# Designing a minibinder against a lactococcin 972 family bacteriocin

The target is a lactococcin 972 family bacteriocin from Bacillales, or possibly one domain of it: MFKFKTIAAGVLALGLLASNSTAFAYSSSGQTFTKSWEKSSTGTNWVINYGFNDLFINEDYTHTKHMTRSHIAQVVNGNGSHADSDKAGNWAGIEVTHKGSTIYYYIK

The starting binder is a 79-residue helical miniprotein: GSEKEFSPEAVKEEEEAAIAFFRHMLFRHERARQRGEEFLDEEDREEMIAFVNRVRNSVLANNPEVSKLADSMMEALEQ

Predicted complex (target, then binder):
């Protein structure tokens, strides 16, 4: 059994990022939680990859990059809301033990 | 299980799952690199090598994207 830590870094200081820009939400609608999957979306200067990983432990995840702003990758599932942040040009990413039937994914 | 259901649809589903999984792990490798963190501990690294080799030795490796991502995974795991 893999020993990946799925513990989100506690509440990453969401107030540290300017939340005055755009937040986009995605959901797991139409997906199963039996095999890995990933979807992507892009916008002006940013990308979000989100999905489900089933090899190690079952995880819901969001990975984001924004070329010009600090940004937050967030997952909301049955284990609550968890997030990670990083600077312009760096990937942010959060992986959470899977729980629930509808999962939400955000770039903020 | 032991059932051999290699319909084109089943193979395609497994190919898509492998692609998604490898892209996910390559992202985690890049994030670890950017932050100066360890990508995988030794136990997880050994299990991942075994998994990648199982994919490379399967019908899934006939898909060029799977093969390309598997090669990238092995490079990341050698670091």
């Amino acid at each position: 059994m893999f020993k990946f830590k799925t513990i989100a870094a506690g509440v990453l200081a969401l107030g540290l990022l300017a939340s005055n820009s755009t937040a986009f939400a995605y959901s797991s609608s139409g997906q199963t939680f039996t095999k890995s999957w990933e979807k992507s979306s892009t916008g002006t200067n940013w990308v979000i990859n989100y999905g489900f990983n089933d090899l190690f432990i079952n995880e819901d995840y969001t990975h984001t990059k924004h070329m010009t702003r600090s940004h937050i990758a967030q997952v909301v599932n049955g284990n609550g809301s968890h997030a990670d942040s990083d600077k312009a040009g760096n990937w942010a990413g959060i992986e959470v033990t899977h729980k629930g039937s509808t999962i939400y994914y955000y770039i903020k | 299980g032991s059932e051999k259901e290699f319909s084109p649809e089943a193979v395609k589903e497994e190919e898509e799952a492998a692609i998604a999984f490898f892209r996910h792990m390559l992202f985690r490798h890049e994030r670890a690199r950017q932050r100066g963190e360890e990508f995988l501990d030794e136990e997880d690294r050994e299990e991942m090598i075994a998994f990648v080799n199982r994919v490379r030795n399967s019908v899934l490796a006939n898909n060029p994207e799977v093969s390309k991502l598997a090669d990238s995974m092995m490079e990341a795991l050698e670091q």

The site on the target is a set of strands and their adjoining loops. It includes aromatic residues (Tyr61, His63, Trp91), acidic ones (Glu38, Glu59, Asp84, Asp86, Glu95), a polar loop at Lys35 and Ser36, and a hydrophobic loop patch at Leu55 and Phe56. Every structure and binding outcome here is computed, and none is measured in an assay.

Each candidate is made from the current lead and compared with it, beginning with the starting binder. All substitutions are in the binder.

## 1. Q34N

What happens when Q34N shortens an amide side chain in helix 1?

Predicted binding is essentially unchanged. Neither version can be placed reliably on the target, so there are no contacts to compare. The starting binder remains the current lead.

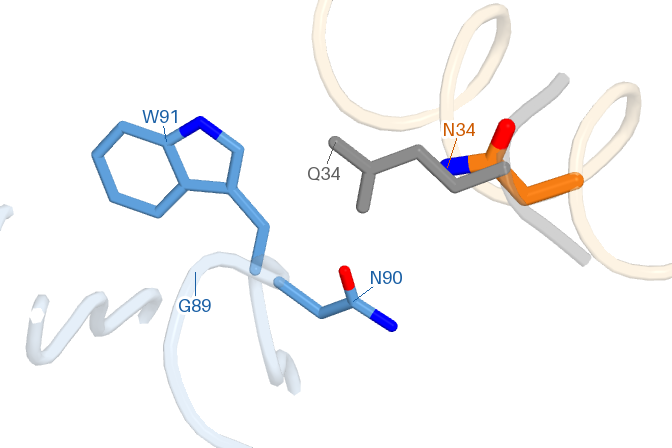
Q34N is shown near target Gly89, Asn90 and Trp91, with the old side chain gray, the new one orange and target residues blue. Only one of the repeated predictions is pictured each time, with dashes for its possible hydrogen bonds; the text follows the consensus of the predictions, so the two can differ.

## 2. A17I and F51Y

How does the binder fare with A17I in helix 1 and F51Y in helix 2?

It is neither a better nor a poorer predicted binder. Added hydrophobic bulk at 17 and a hydroxyl at 51 leave its placement uncertain, and neither substitution is kept.

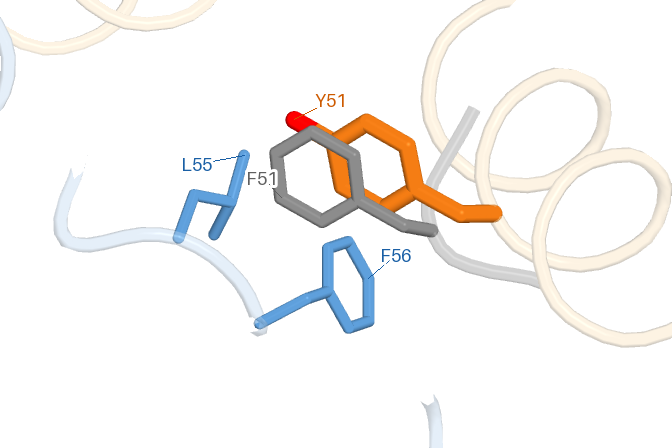
F51Y is shown with target Leu55 and Phe56.

## 3. E14R, F27D and E30R

What follows when E14R, F27D and E30R rearrange the charges along helix 1?

The combination is predicted to impair binding. Two acids become bases and an aromatic ring gives way to an acid, but with no dependable complex before or after, contacts cannot explain the loss. The current lead stands.

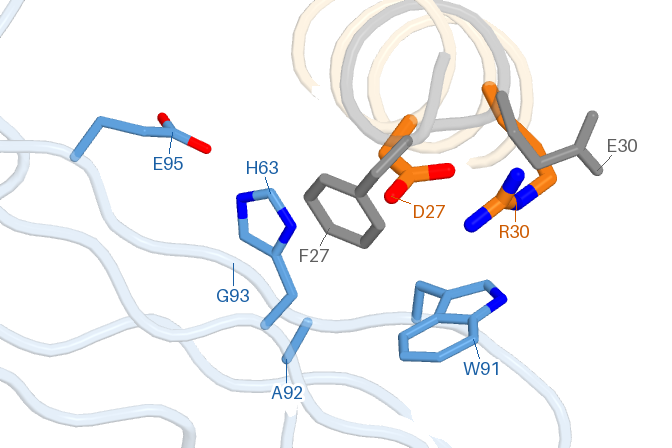
F27D and E30R appear near target His63, Trp91 and Glu95.

## 4. A17R, H24N and F27H

What do A17R, H24N and F27H, all in helix 1, do together?

They are predicted to improve binding, and this candidate becomes the current lead. The previously unsettled binder now takes a definite position. Its Arg17 forms a salt bridge with target Asp54, hydrogen-bonds to the Thr34 backbone and rests against Leu55. Binder His27 lies against target His63 and Trp91, suitable partners for a flat ring, while binder Asn24 only grazes the surface around target Tyr61. No single substitution can be given the credit.

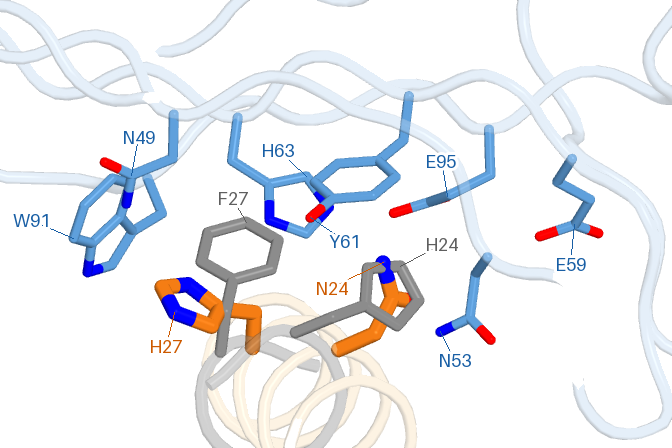
H24N and F27H are shown with target residues including Asn53, Tyr61, His63 and Trp91.

## 5. H27Y

What is the effect of a larger ring in helix 1, introduced by H27Y?

The result is a far poorer predicted binder. Binder His27 sits against target His63 and Trp91, whereas the tyrosine version has no reliable placement. The larger ring may not fit with the rest of the binder as it stands. The substitution is dropped.

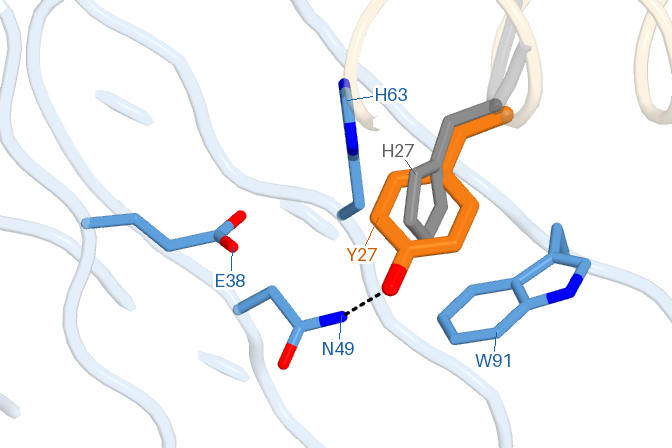
H27Y is drawn beside target Glu38, Asn49, His63 and Trp91.

## 6. A18L, R28K and R31K

How does helix 1 respond to A18L, R28K and R31K?

This set is predicted to impair binding severely and is discarded. In the current lead, binder Ala18 brushes target Leu55, binder Arg28 pairs with target Glu59 and Glu95, and binder Arg31 pairs with Glu95 while lying along target Trp91, Ala92 and Gly93. Afterward, the complex is uncertain. Lysine keeps the charge but lacks arginine's reach and broad hydrogen-bonding group, which may matter, although the added bulk at 18 could also contribute.

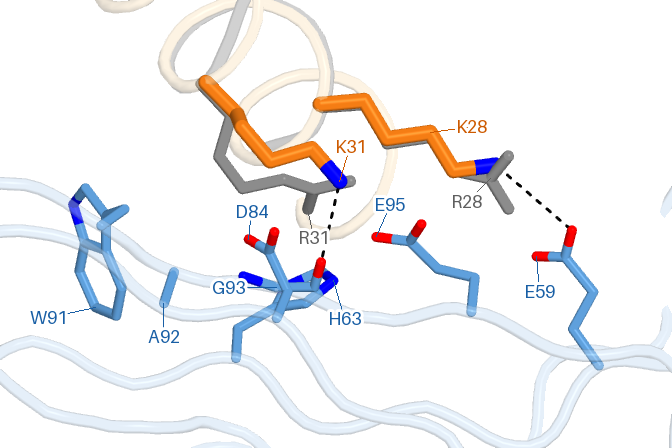
R28K and R31K appear with target residues including Glu59, Trp91 and Glu95.

## 7. R35I

What does R35I do by exchanging a helix 1 charge for a branched hydrocarbon?

It makes a much poorer predicted binder, so Arg35 stays. This binder arginine forms salt bridges with target Asp84 and Asp86, and without it the binder has no clear position. Isoleucine cannot pair with acids, which suggests that those bridges help anchor the helix.

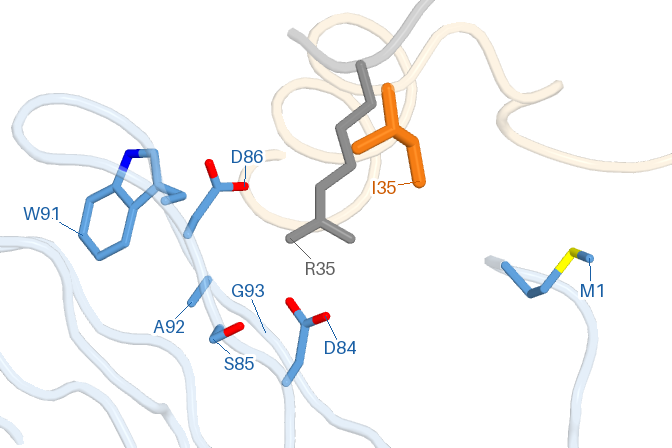
R35I is shown among target residues including Asp84, Ser85 and Asp86.

## 8. F21A and H27Y

What happens when F21A accompanies H27Y in helix 1?

The pair is predicted to improve binding, and both enter the current lead. Binder Phe21 contacts target Phe4, Leu55, Phe56 and Ile57; Ala21 keeps only Leu55, and the binder shifts. Its Tyr27 retains the contacts with target His63 and Trp91 and adds packing and a hydrogen bond with Asn49.

Elsewhere, binder Glu14 gains a salt bridge to target Lys35, and binder Ala20 meets target Ser36. Binder Arg17 also meets Lys35 but loses its bond to target Thr34, and binder Arg31 leaves target Trp91 and Ala92.

Since H27Y alone is strongly unfavorable in the same background, F21A makes the difference, perhaps by letting the helix settle where tyrosine fits. F21A alone is untested.

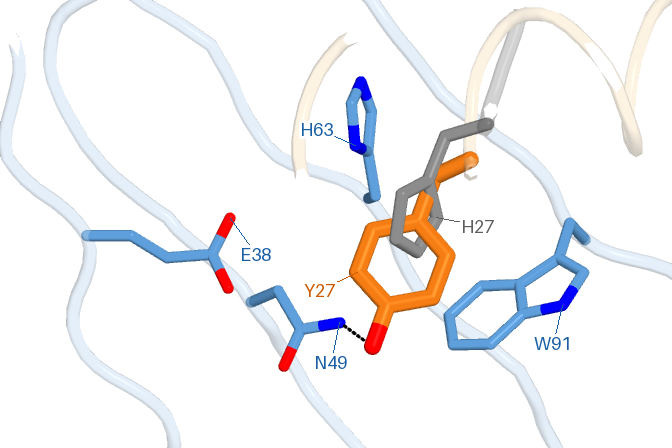
H27Y is shown with target Glu38, Asn49, His63 and Trp91.

## 9. R17S

What comes of R17S, which puts a small polar residue in helix 1?

This candidate is a better predicted binder and becomes the current lead. Binder Arg17 touches target Lys35 and forms a salt bridge with Asp54; serine instead hydrogen-bonds to the target's Ser36 backbone. Binder Glu13 now reaches Lys35, and binder Arg35 bonds to the target's Ser85 backbone, though binder Asn24 loses contact with target Asn53. A short hydroxyl side chain may seat the helix well enough to outweigh the lost salt bridge.

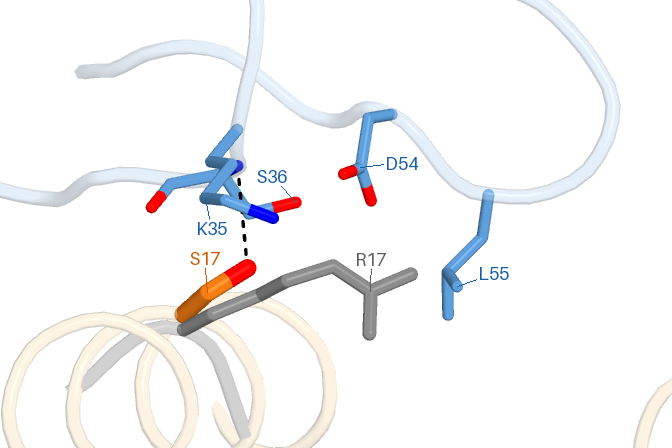
R17S appears beside target Lys35, Ser36, Asp54 and Leu55.

## 10. E14Q, Y27H and Q34L

How do E14Q, Y27H and Q34L, spread along helix 1, affect the design?

They are predicted to impair binding greatly, and none is kept. Binder Gln14 loses the glutamate's salt bridge with target Lys35. Binder His27 keeps target Trp91 but loses Asn49 and His63. Binder Leu34 gives up the glutamine's contact with target Asn90 and its hydrogen bond to the Trp91 backbone. Each substitution removes a polar interaction, so any of them could contribute.

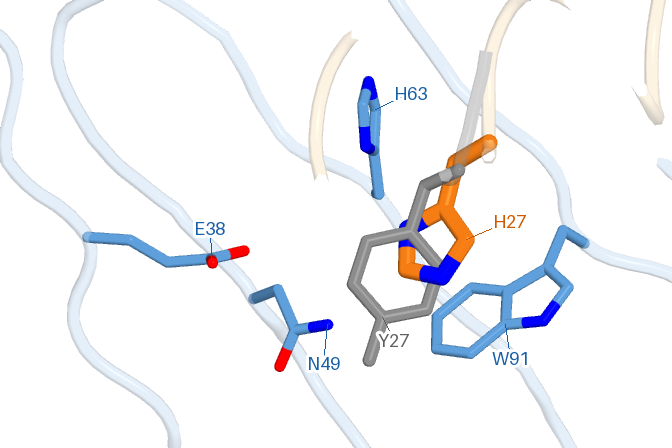
Y27H is drawn with target Glu38, Asn49, His63 and Trp91.

## 11. A21D, E47L and S67A

What results from A21D in helix 1, E47L in helix 2 and S67A in helix 3?

Predicted binding stays about level, and the current lead is retained. Like alanine, binder Asp21 touches target Leu55; it adds hydrogen bonds to Ser36 and Asn53 but sits near the like-charged Asp54. Binder residue 47 contacts target Phe56 as either glutamate or leucine, and residue 67 makes no lasting contact in either form. Binder Met25 gains target Leu55, while binder Ser17 loses its hydrogen bond. Gains and losses plausibly cancel.

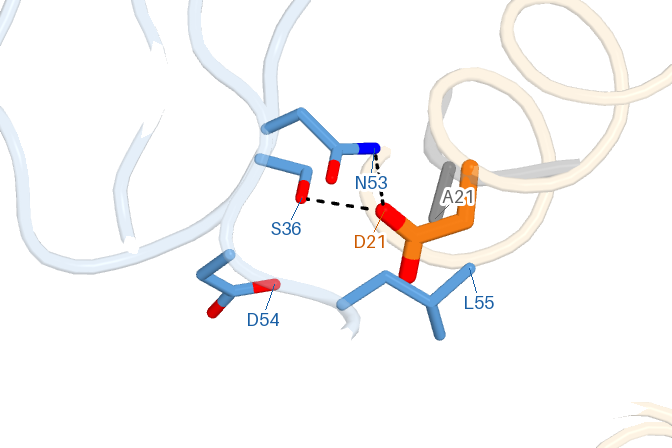
A21D is shown among target Ser36, Asn53, Asp54 and Leu55.

## 12. S17E, N24A and R31Q

Where do S17E, N24A and R31Q in helix 1 leave the design?

It becomes a far poorer predicted binder, with no dependable placement, and the set is rejected. In the current lead, binder Ser17 bonds to the target's Ser36 backbone, binder Asn24 rests on target Tyr61, and binder Arg31 engages the target's Gly93 backbone and Glu95. Adding an acid and removing a base probably suits this acidic site poorly, but the individual effects cannot be separated.

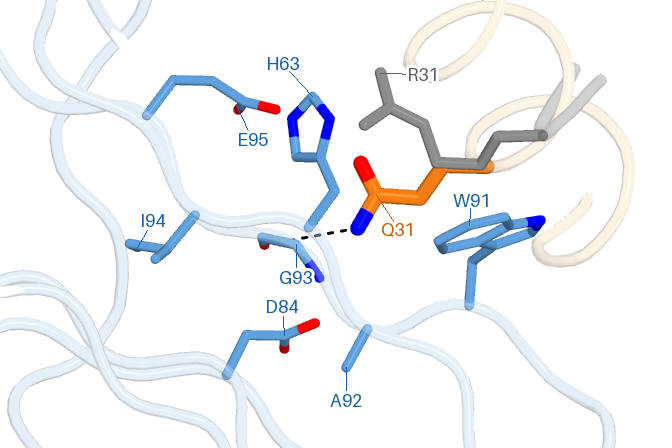
R31Q appears with target residues including Trp91, Gly93 and Glu95.

## 13. A21F, N24H and R35K

What if A21F and N24H restore two starting residues in helix 1, alongside R35K?

Together they are predicted to impair binding sharply, so the current lead stands. The complex becomes uncertain. Rings at binder positions 21 and 24 may crowd target Leu55 and Tyr61, where alanine and asparagine fit. Lysine may also fail to reproduce binder Arg35's links to target Asp84, Ser85 and Asp86. This candidate cannot distinguish these explanations.

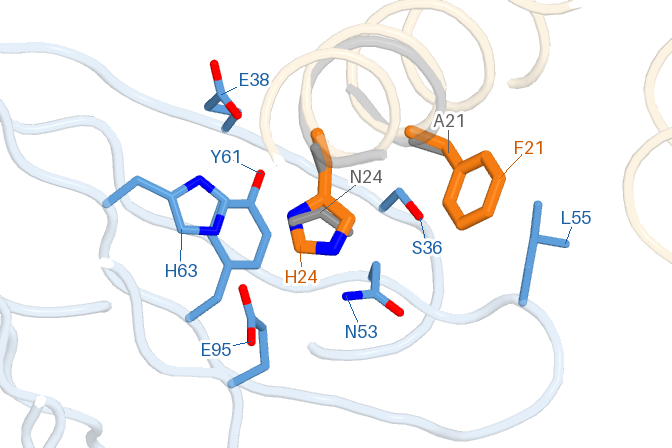
A21F and N24H are shown with target residues including Asn53, Leu55 and Tyr61.

## 14. A20V

What does A20V do by adding two methyl groups in helix 1?

It yields a much poorer predicted binder and is not kept. Binder Ala20 nestles against target Ser36, Trp37 and Glu38, while valine reaches only Ser36. Binder Ser17 loses its hydrogen bond, and binder Arg23 and Glu47 lose their packing against target Glu38 and Phe56, respectively. A new salt bridge from binder Arg28 to target Glu95 does not compensate. The branched side chain probably wedges apart a close fit.

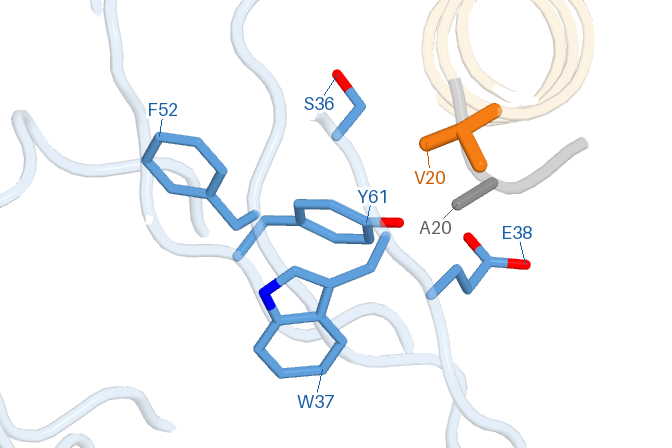
A20V is drawn near target Ser36, Trp37, Glu38, Phe52 and Tyr61.

## 15. S17K

How does the binder fare when S17K places a long, basic side chain in helix 1?

The substitution is predicted to impair binding heavily, so Ser17 stays. The hydroxyl that bonds to the target's Ser36 backbone is gone, and no reliable complex emerges. Crowding or repulsion from target Lys35 is possible, but earlier leads accommodate arginine here, so length and charge are not a full explanation.

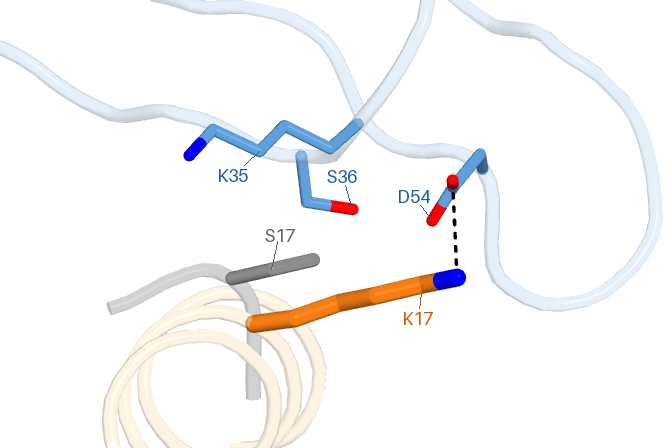
S17K appears beside target Lys35, Ser36 and Asp54.

## 16. E30S, R31V and E47L

What follows from E30S and R31V in helix 1 with E47L in helix 2?

A far poorer predicted binder results, and the current lead is unchanged. Binder residue 30 still only skims target Trp91, and residue 47 still meets target Phe56. Binder Val31 touches Trp91 but loses arginine's bonds to the target's Gly93 backbone and Glu95, while binder Glu13 leaves target Lys35. These contacts make R31V the likeliest cause, although it is not tested alone.

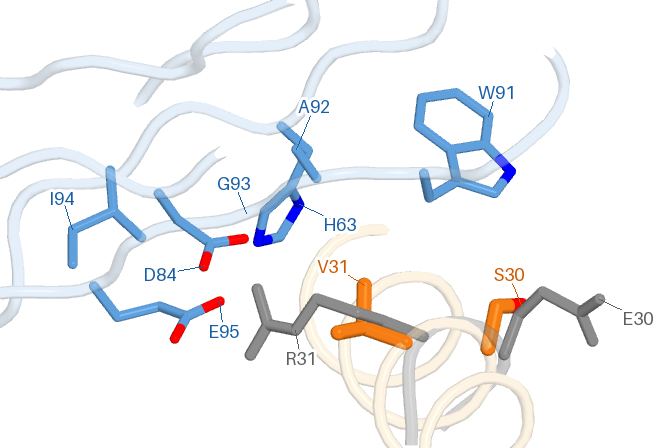
E30S and R31V are shown with target residues including Trp91, Gly93 and Glu95.

## What this target wants from a binder

The best design overall is candidate 9, a far better predicted binder than the start, with a confidently modelled interface. It carries A17S, F21A, H24N and F27Y: GSEKEFSPEAVKEEEESAIAAFRNMLYRHERARQRGEEFLDEEDREEMIAFVNRVRNSVLANNPEVSKLADSMMEALEQ

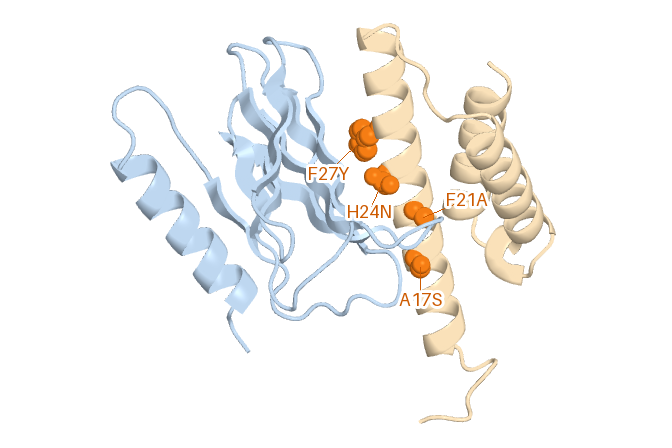
The final complex shows the target in pale blue and the binder in pale orange, with side chains that differ from the start as orange spheres.

The predictions favor an interface carried by binder helix 1, with small residues at 17, 20 and 21: serine to bond with the target's Ser36 backbone, and alanines against Ser36 to Glu38 and against Leu55. Binder Asn24 offers a compact side chain to target Tyr61. Binder Tyr27 supplies a ring for target His63 and Trp91 and a hydrogen bond to Asn49, but is favored only in candidates lacking Phe21.

Around this center, the predictions favor complementary charges. Binder Arg23, Arg28 and Arg31 pair with target Glu38, Glu59 and Glu95, respectively, and binder Glu14 with target Lys35. Binder Arg35, facing target Asp84 and Asp86, has the most direct support. Binder Gln34 adds a hydrogen bond to the target's Trp91 backbone, while helix 2 covers target Leu55 and Phe56 with hydrophobic Met48 and Phe51, flanked by Asp44 and Glu47.

The predictions disfavor valine at 20, lysine at 17, isoleucine at 35, and Phe21 together with Tyr27. Every combination that replaces Arg31 is also predicted to impair binding, even when the positive charge is preserved.